# A nanobody against a fimbrial protein

The target, a fimbrial protein from Enterobacterales: MSKVVMKINYYNLLSLFFTVMPLCSSAATSSATKLIPITATFVAPPCNVSFSDGSNTQEVNLGDITLGEKIHAPFSLKIECKYSRGSSINAGVVTGSLSVDDKRLIQMQDEMTGNVTPVYLSLKDSQSSAIEFNTISGADTGKPFCPGDSTRTCIITPVTTVRSGAGIVAGTKLTAAIIFTINNP

The starting nanobody: QVQLVESGGGLVQAGGSLRLSCAASGSSVSDYIMGWYRQAPGKQRELVAAIDPGGDTLYGDFVKGRFTISRGNAKNTVYLQMNSLSVEDTAVYYCAAYRYSGSRNPEEYWGQGTQVTVSS

With each chain numbered sequentially, the site comprised the target's strand residues Phe75, Ser76, Thr153 and Ile155 and their neighbouring loops. In the binder's CDR2, Asp52 hydrogen-bonded to target Ser76 and Thr153, while binder Asp56 and Leu58 lay against target Ile155. Binder Ile33 in CDR1, with Tyr98 and Tyr100 in CDR3, covered the target's Ala73–Phe75 stretch.

All structures and binding outcomes here were computed, not measured. Each design made replacements in the running best, initially the starting nanobody.

## CDR2 and the target's strands

The first design put tyrosine in place of Asp52, glutamine in place of Gly54 and threonine in place of Tyr59, and the predicted consequence was a large loss of binding. No reliable pose emerged. A bulky ring probably could not reproduce the aspartate's hydrogen bonds to target Ser76 and Thr153, though the other replacements may have contributed.

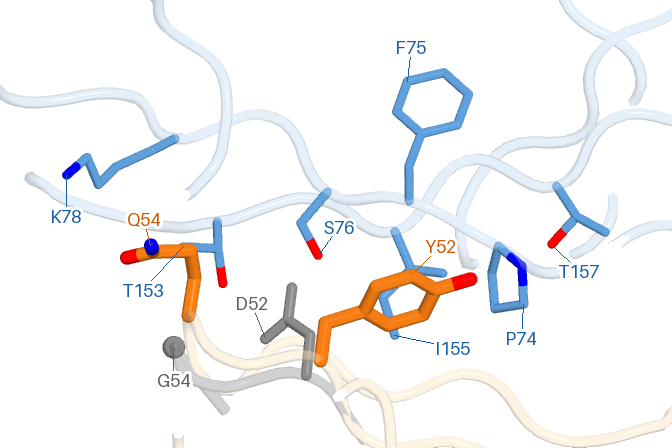
Tyrosine at 52 and glutamine at 54, overlaid on the earlier pose near target Ser76 and Thr153, with old side chains gray, new ones orange and target residues blue. Throughout, dashed lines are the polar contacts of just the one model drawn; the text follows the consensus of the predictions, so the two can differ.

With leucine in place of Asp52, arginine in place of Tyr59 and tyrosine in place of Arg104, modelled binding appeared greatly diminished. The nanobody could not be placed with confidence. Leucine resembles aspartate in shape, but its side chain cannot hydrogen-bond to the target's hydroxyls.

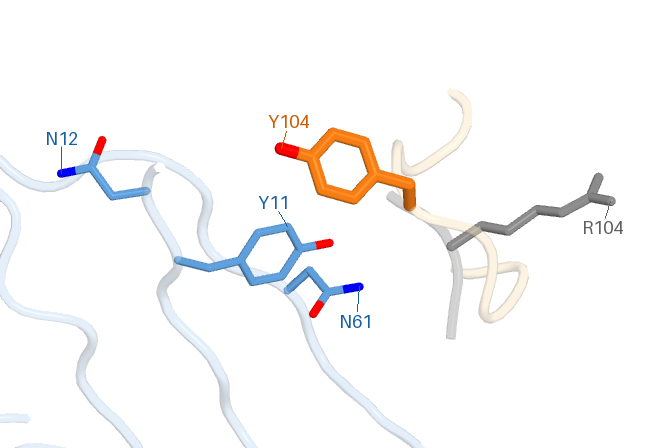
Tyrosine at 104, overlaid on the earlier pose near target Tyr11, Asn12 and Asn61.

When glycine was introduced in place of Asp52, and glutamate in place of both Asp56 and Leu58, the predicted complex was far weaker. Its geometry was uncertain. All three original side chains had rested on target Ile155, so that patch plausibly lost its cover along with the nearby hydrogen bonds.

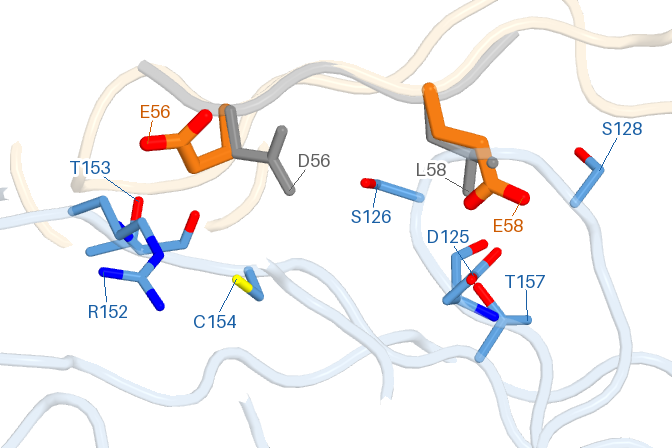
Glutamates at 56 and 58, overlaid on the earlier pose near target Asp125, Ser126 and Thr153.

With proline in place of Ile51, histidine in place of Tyr59 and tryptophan in place of Arg104, the binder was predicted to fall far short of the running best. No dependable pose resulted. The old residues had offered little beyond a backbone hydrogen bond from Tyr59 to target Ser128, although proline may have distorted the strand leading to binder Asp52.

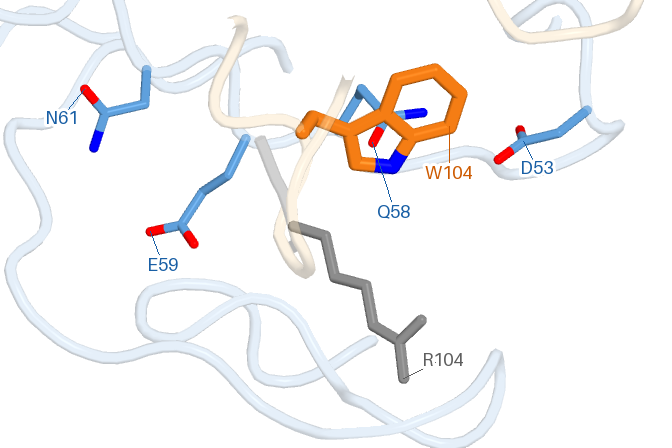
Tryptophan at 104, with target Gln58, Glu59 and Asn61.

## The CDR2 and CDR3 edges

For serine in place of Asp56, glycine in place of Ser103 and tyrosine in place of Glu107, the computed result was a gain in binding. Ser56 gave up the hydrogen bond to target Ser126 but kept the one to the backbone of target Ile155. Gly103 lost a backbone bond to target Asn61, and Tyr107 made no lasting contact.

The pose shifted: binder Leu47 reached target Ile71, binder Leu58 added target Asp125 and Ile156, and binder Arg104 formed a salt bridge with target Glu59. Meanwhile, binder Tyr100 left target Val60 and Ala73. No single replacement could be credited, and all three were carried forward in the new running best.

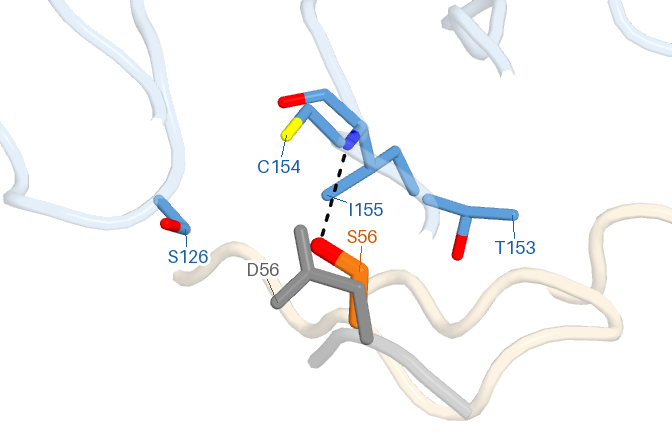
Serine at 56, with target Ser126, Cys154 and Ile155.

In the presence of tyrosine in place of Ile33, valine in place of Asp52 and threonine in place of Gly55, predicted binding dropped sharply. There was no trustworthy pose. Valine removed the carboxylate that had engaged target Ser76 and Thr153, and tyrosine may have been too large for isoleucine's seat on target Pro74 and Phe75.

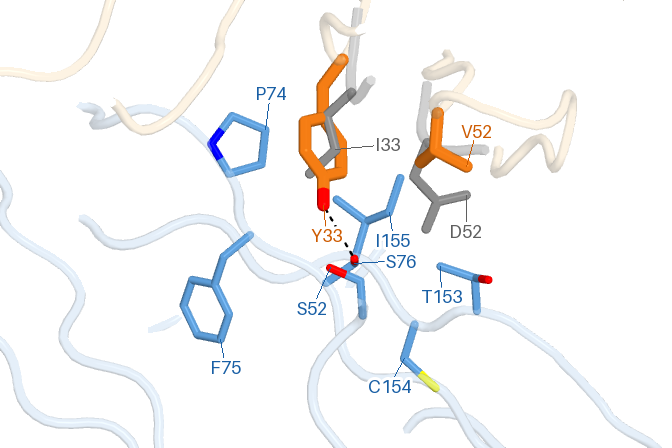
Tyrosine at 33 and valine at 52, with target Pro74, Phe75, Ser76 and Thr153.

When threonine stood in place of Ile33, tryptophan in place of Leu58 and valine in place of Arg104, the modelled complex was much weaker. It had no settled arrangement. Two aliphatic contacts had been reshaped at once, and valine could not keep the salt bridge to target Glu59.

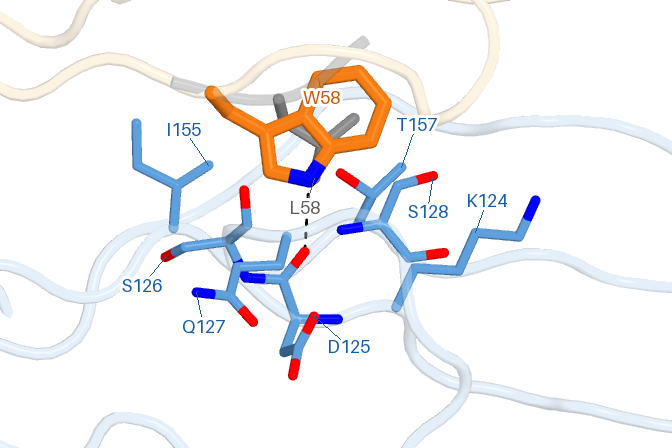
Tryptophan at 58, with target Asp125, Ile155 and Thr157.

Carrying isoleucine in place of Ser56, tryptophan in place of Leu58 and serine in place of Tyr98, the binder was predicted to trail the running best by far. Its placement was unreliable. Larger side chains may have crowded target Ile155, while serine could hardly cover target Ala73 and Pro74 as the ring had.

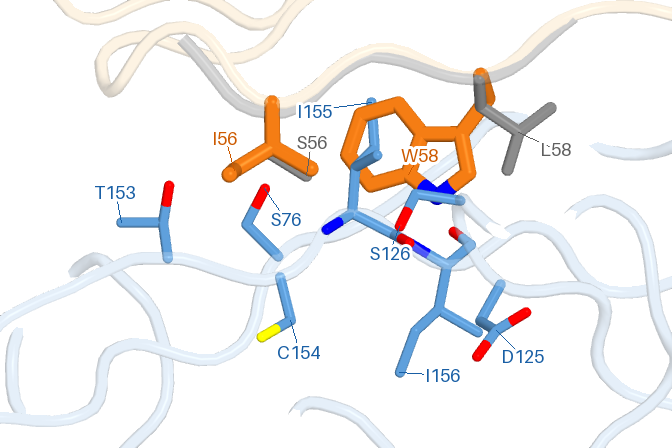
Isoleucine at 56 and tryptophan at 58, overlaid on the earlier pose near target Asp125, Cys154 and Ile155.

Serine in place of both Tyr59 and Arg104, with leucine in place of Gly102, brought a large predicted loss. The salt bridge to target Glu59 disappeared, and Leu102 only grazed target Thr57 and Gln58. Position 59 of the binder stayed marginal, and its Leu47 left target Ile71. New hydrogen bonds from binder Ser56 and Tyr100 apparently did not compensate.

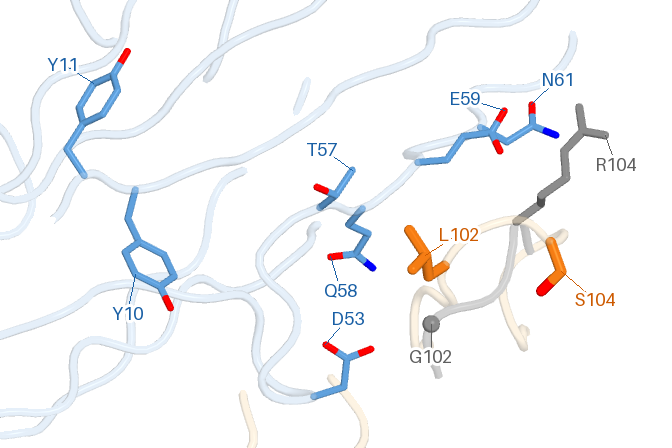
Serine at 104 and leucine at 102, with target Thr57, Gln58 and Glu59.

## The CDR3 aromatics and their surroundings

With threonine in place of Ser56, glycine in place of Tyr98 and tyrosine in place of Gly102, computed binding appeared much reduced. No pose was convincing. Glycine removed the ring that had lain on target Ala73 and Pro74, and threonine's branch may have hindered the approach to the target's backbone at Ile155.

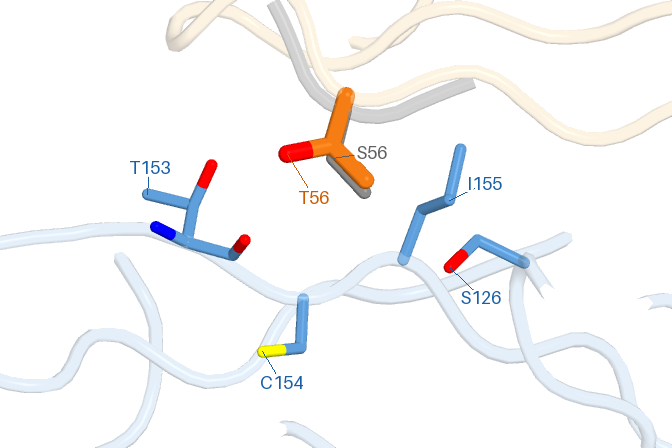
Threonine at 56, overlaid on the earlier pose near target Thr153, Cys154 and Ile155.

When aspartate returned in place of Ser56, with alanine in place of Leu58 and histidine in place of Tyr98, the predicted complex was about as tight as before. Asp56 regained its bond to target Ser126, while Ala58 kept only target Ile155 and His98 only target Ala73. Binder Arg104 lost its salt bridge, but binder Tyr100 recovered target Val60 and Ala73. Gains and losses seemed to cancel, and the running best stood.

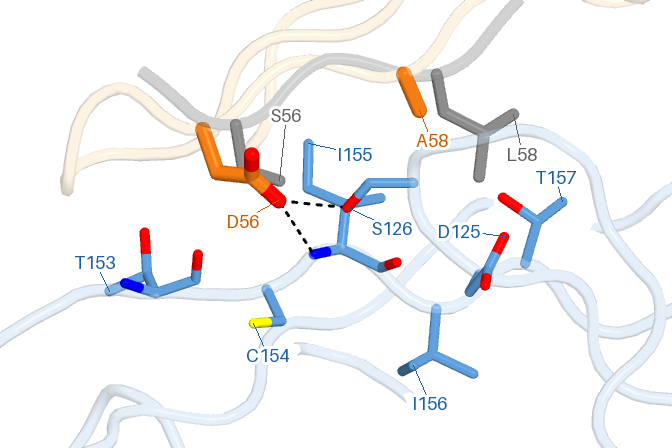
Aspartate at 56 and alanine at 58, with target Ser126 and Ile155.

With arginine in place of Gly55 and threonine in place of both Tyr100 and Arg104, the binder was expected to perform far below the running best. Arg55 merely brushed target Thr153. Thr100 still touched target Gln58 and Phe75, even hydrogen-bonding to the former, but Thr104 lost target Glu59. The missing ring or salt bridge could have mattered, as could the loss of glycine's flexibility.

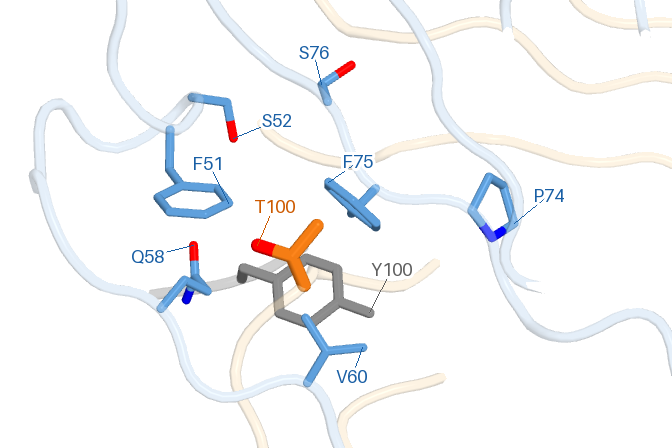
Threonine at 100, with target Gln58, Val60 and Phe75.

## Around target Thr153 and Asn61

For isoleucine in place of Ser56, histidine in place of Ser101 and valine in place of Asn105, the modelled consequence was a large loss. Ile56 touched target Thr153 but lacked serine's bond to the target backbone, Val105 lost the hydrogen bond to target Asn61, and position 101 remained without steady contact. The pose shifted, and binder Asp52 lost its bond to target Thr153, suggesting that these polar links mattered collectively.

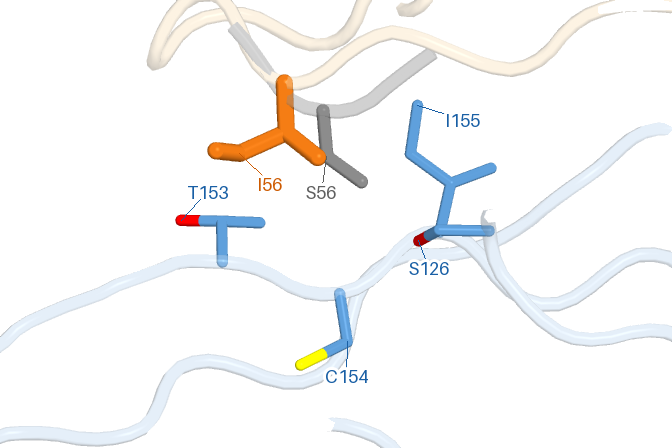
Isoleucine at 56, with target Thr153, Cys154 and Ile155.

In the presence of leucine in place of Asp52, asparagine in place of Gly54 and valine in place of Tyr100, predicted binding was greatly diminished. The pose was unresolved. Removing both the carboxylate at target Ser76 and the ring on target Phe75 probably undermined CDR2 and CDR3 together.

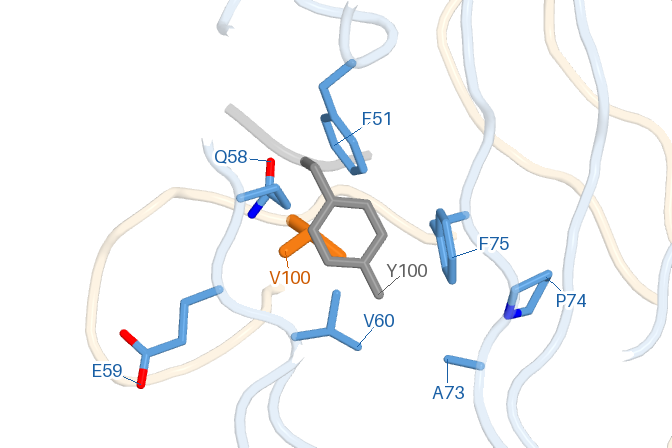
Valine at 100, overlaid on the earlier pose near target Gln58, Val60 and Phe75.

When glutamine was introduced in place of Ile51, asparagine in place of Ser56 and arginine in place of Gly102, the computed complex was far weaker. Only Ser56 had made substantial contact, with target Cys154 and Ile155. Without a credible new pose, the contacts did not explain the loss.

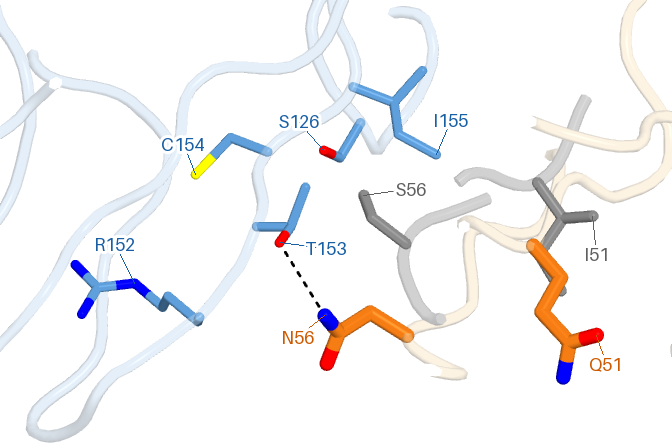
Asparagine at 56 and glutamine at 51, with target Thr153, Cys154 and Ile155.

With leucine in place of Ala50, methionine in place of Gly54 and glycine in place of Arg104, the binder was predicted to outperform the running best by far. Leu50 rested on target Pro74 and Ile155, and Met54 on target Thr153, surfaces their small predecessors had scarcely reached. Gly104 exchanged the salt bridge for a backbone-to-backbone hydrogen bond with target Asn61.

Binder Asn105 and Pro106 settled against target Asn61 and Ala73, respectively. Binder Ser56 gained a bond to target Thr153 while leaving target Cys154, and binder Leu47 left target Ile71. Better filling and a more flexible CDR3 were plausible causes, though their shares could not be separated. All three replacements were kept.

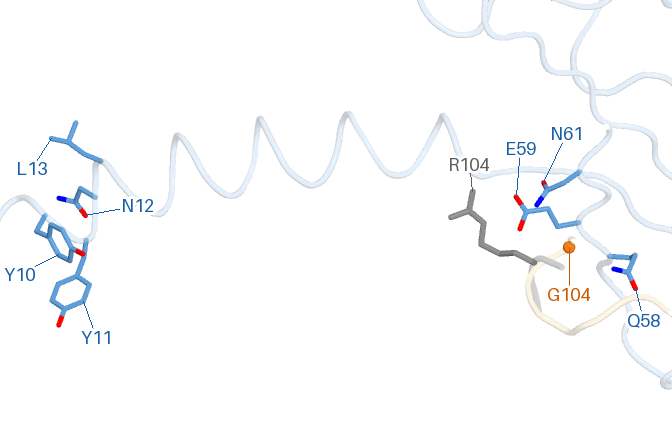
Glycine at 104, with target Gln58, Glu59 and Asn61.

## The whole interface

That design was the best overall, with predicted binding far above the start and a confidently modelled interface. It carried Leu50, Met54, Ser56, Gly103, Gly104 and Tyr107.

Its sequence: QVQLVESGGGLVQAGGSLRLSCAASGSSVSDYIMGWYRQAPGKQRELVALIDPMGSTLYGDFVKGRFTISRGNAKNTVYLQMNSLSVEDTAVYYCAAYRYSGGGNPYEYWGQGTQVTVSS

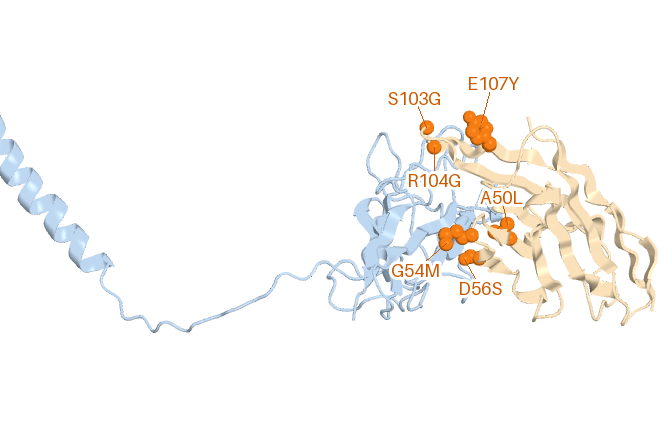
The final complex, with the target pale blue, the binder pale orange and side chains that differ from the start as orange spheres.

The predictions favored a polar anchor surrounded by nonpolar packing. Binder Asp52 bridged the hydroxyls of target Ser76 and Thr153, and every design that replaced it fared far worse, though always alongside other replacements. Around it, the favored binder set aliphatic Ile33, Leu50 and Leu58 over target Pro74, Phe75 and Ile155, with Met54 on target Thr153. Binder position 56 accepted serine or aspartate, whereas designs with isoleucine, threonine or asparagine there did poorly.

In CDR3, the predictions favored rings at 98 and 100 over the target's Ala73–Phe75 stretch, with Gly104 and Asn105 hydrogen-bonding to target Asn61 and Pro106 on target Ala73. The salt bridge from binder position 104 was dispensable. Although no replacement was tested alone, the predictions argued against losing Asp52, putting proline at 51 or tryptophan at 58, and trading either CDR3 ring for a small side chain.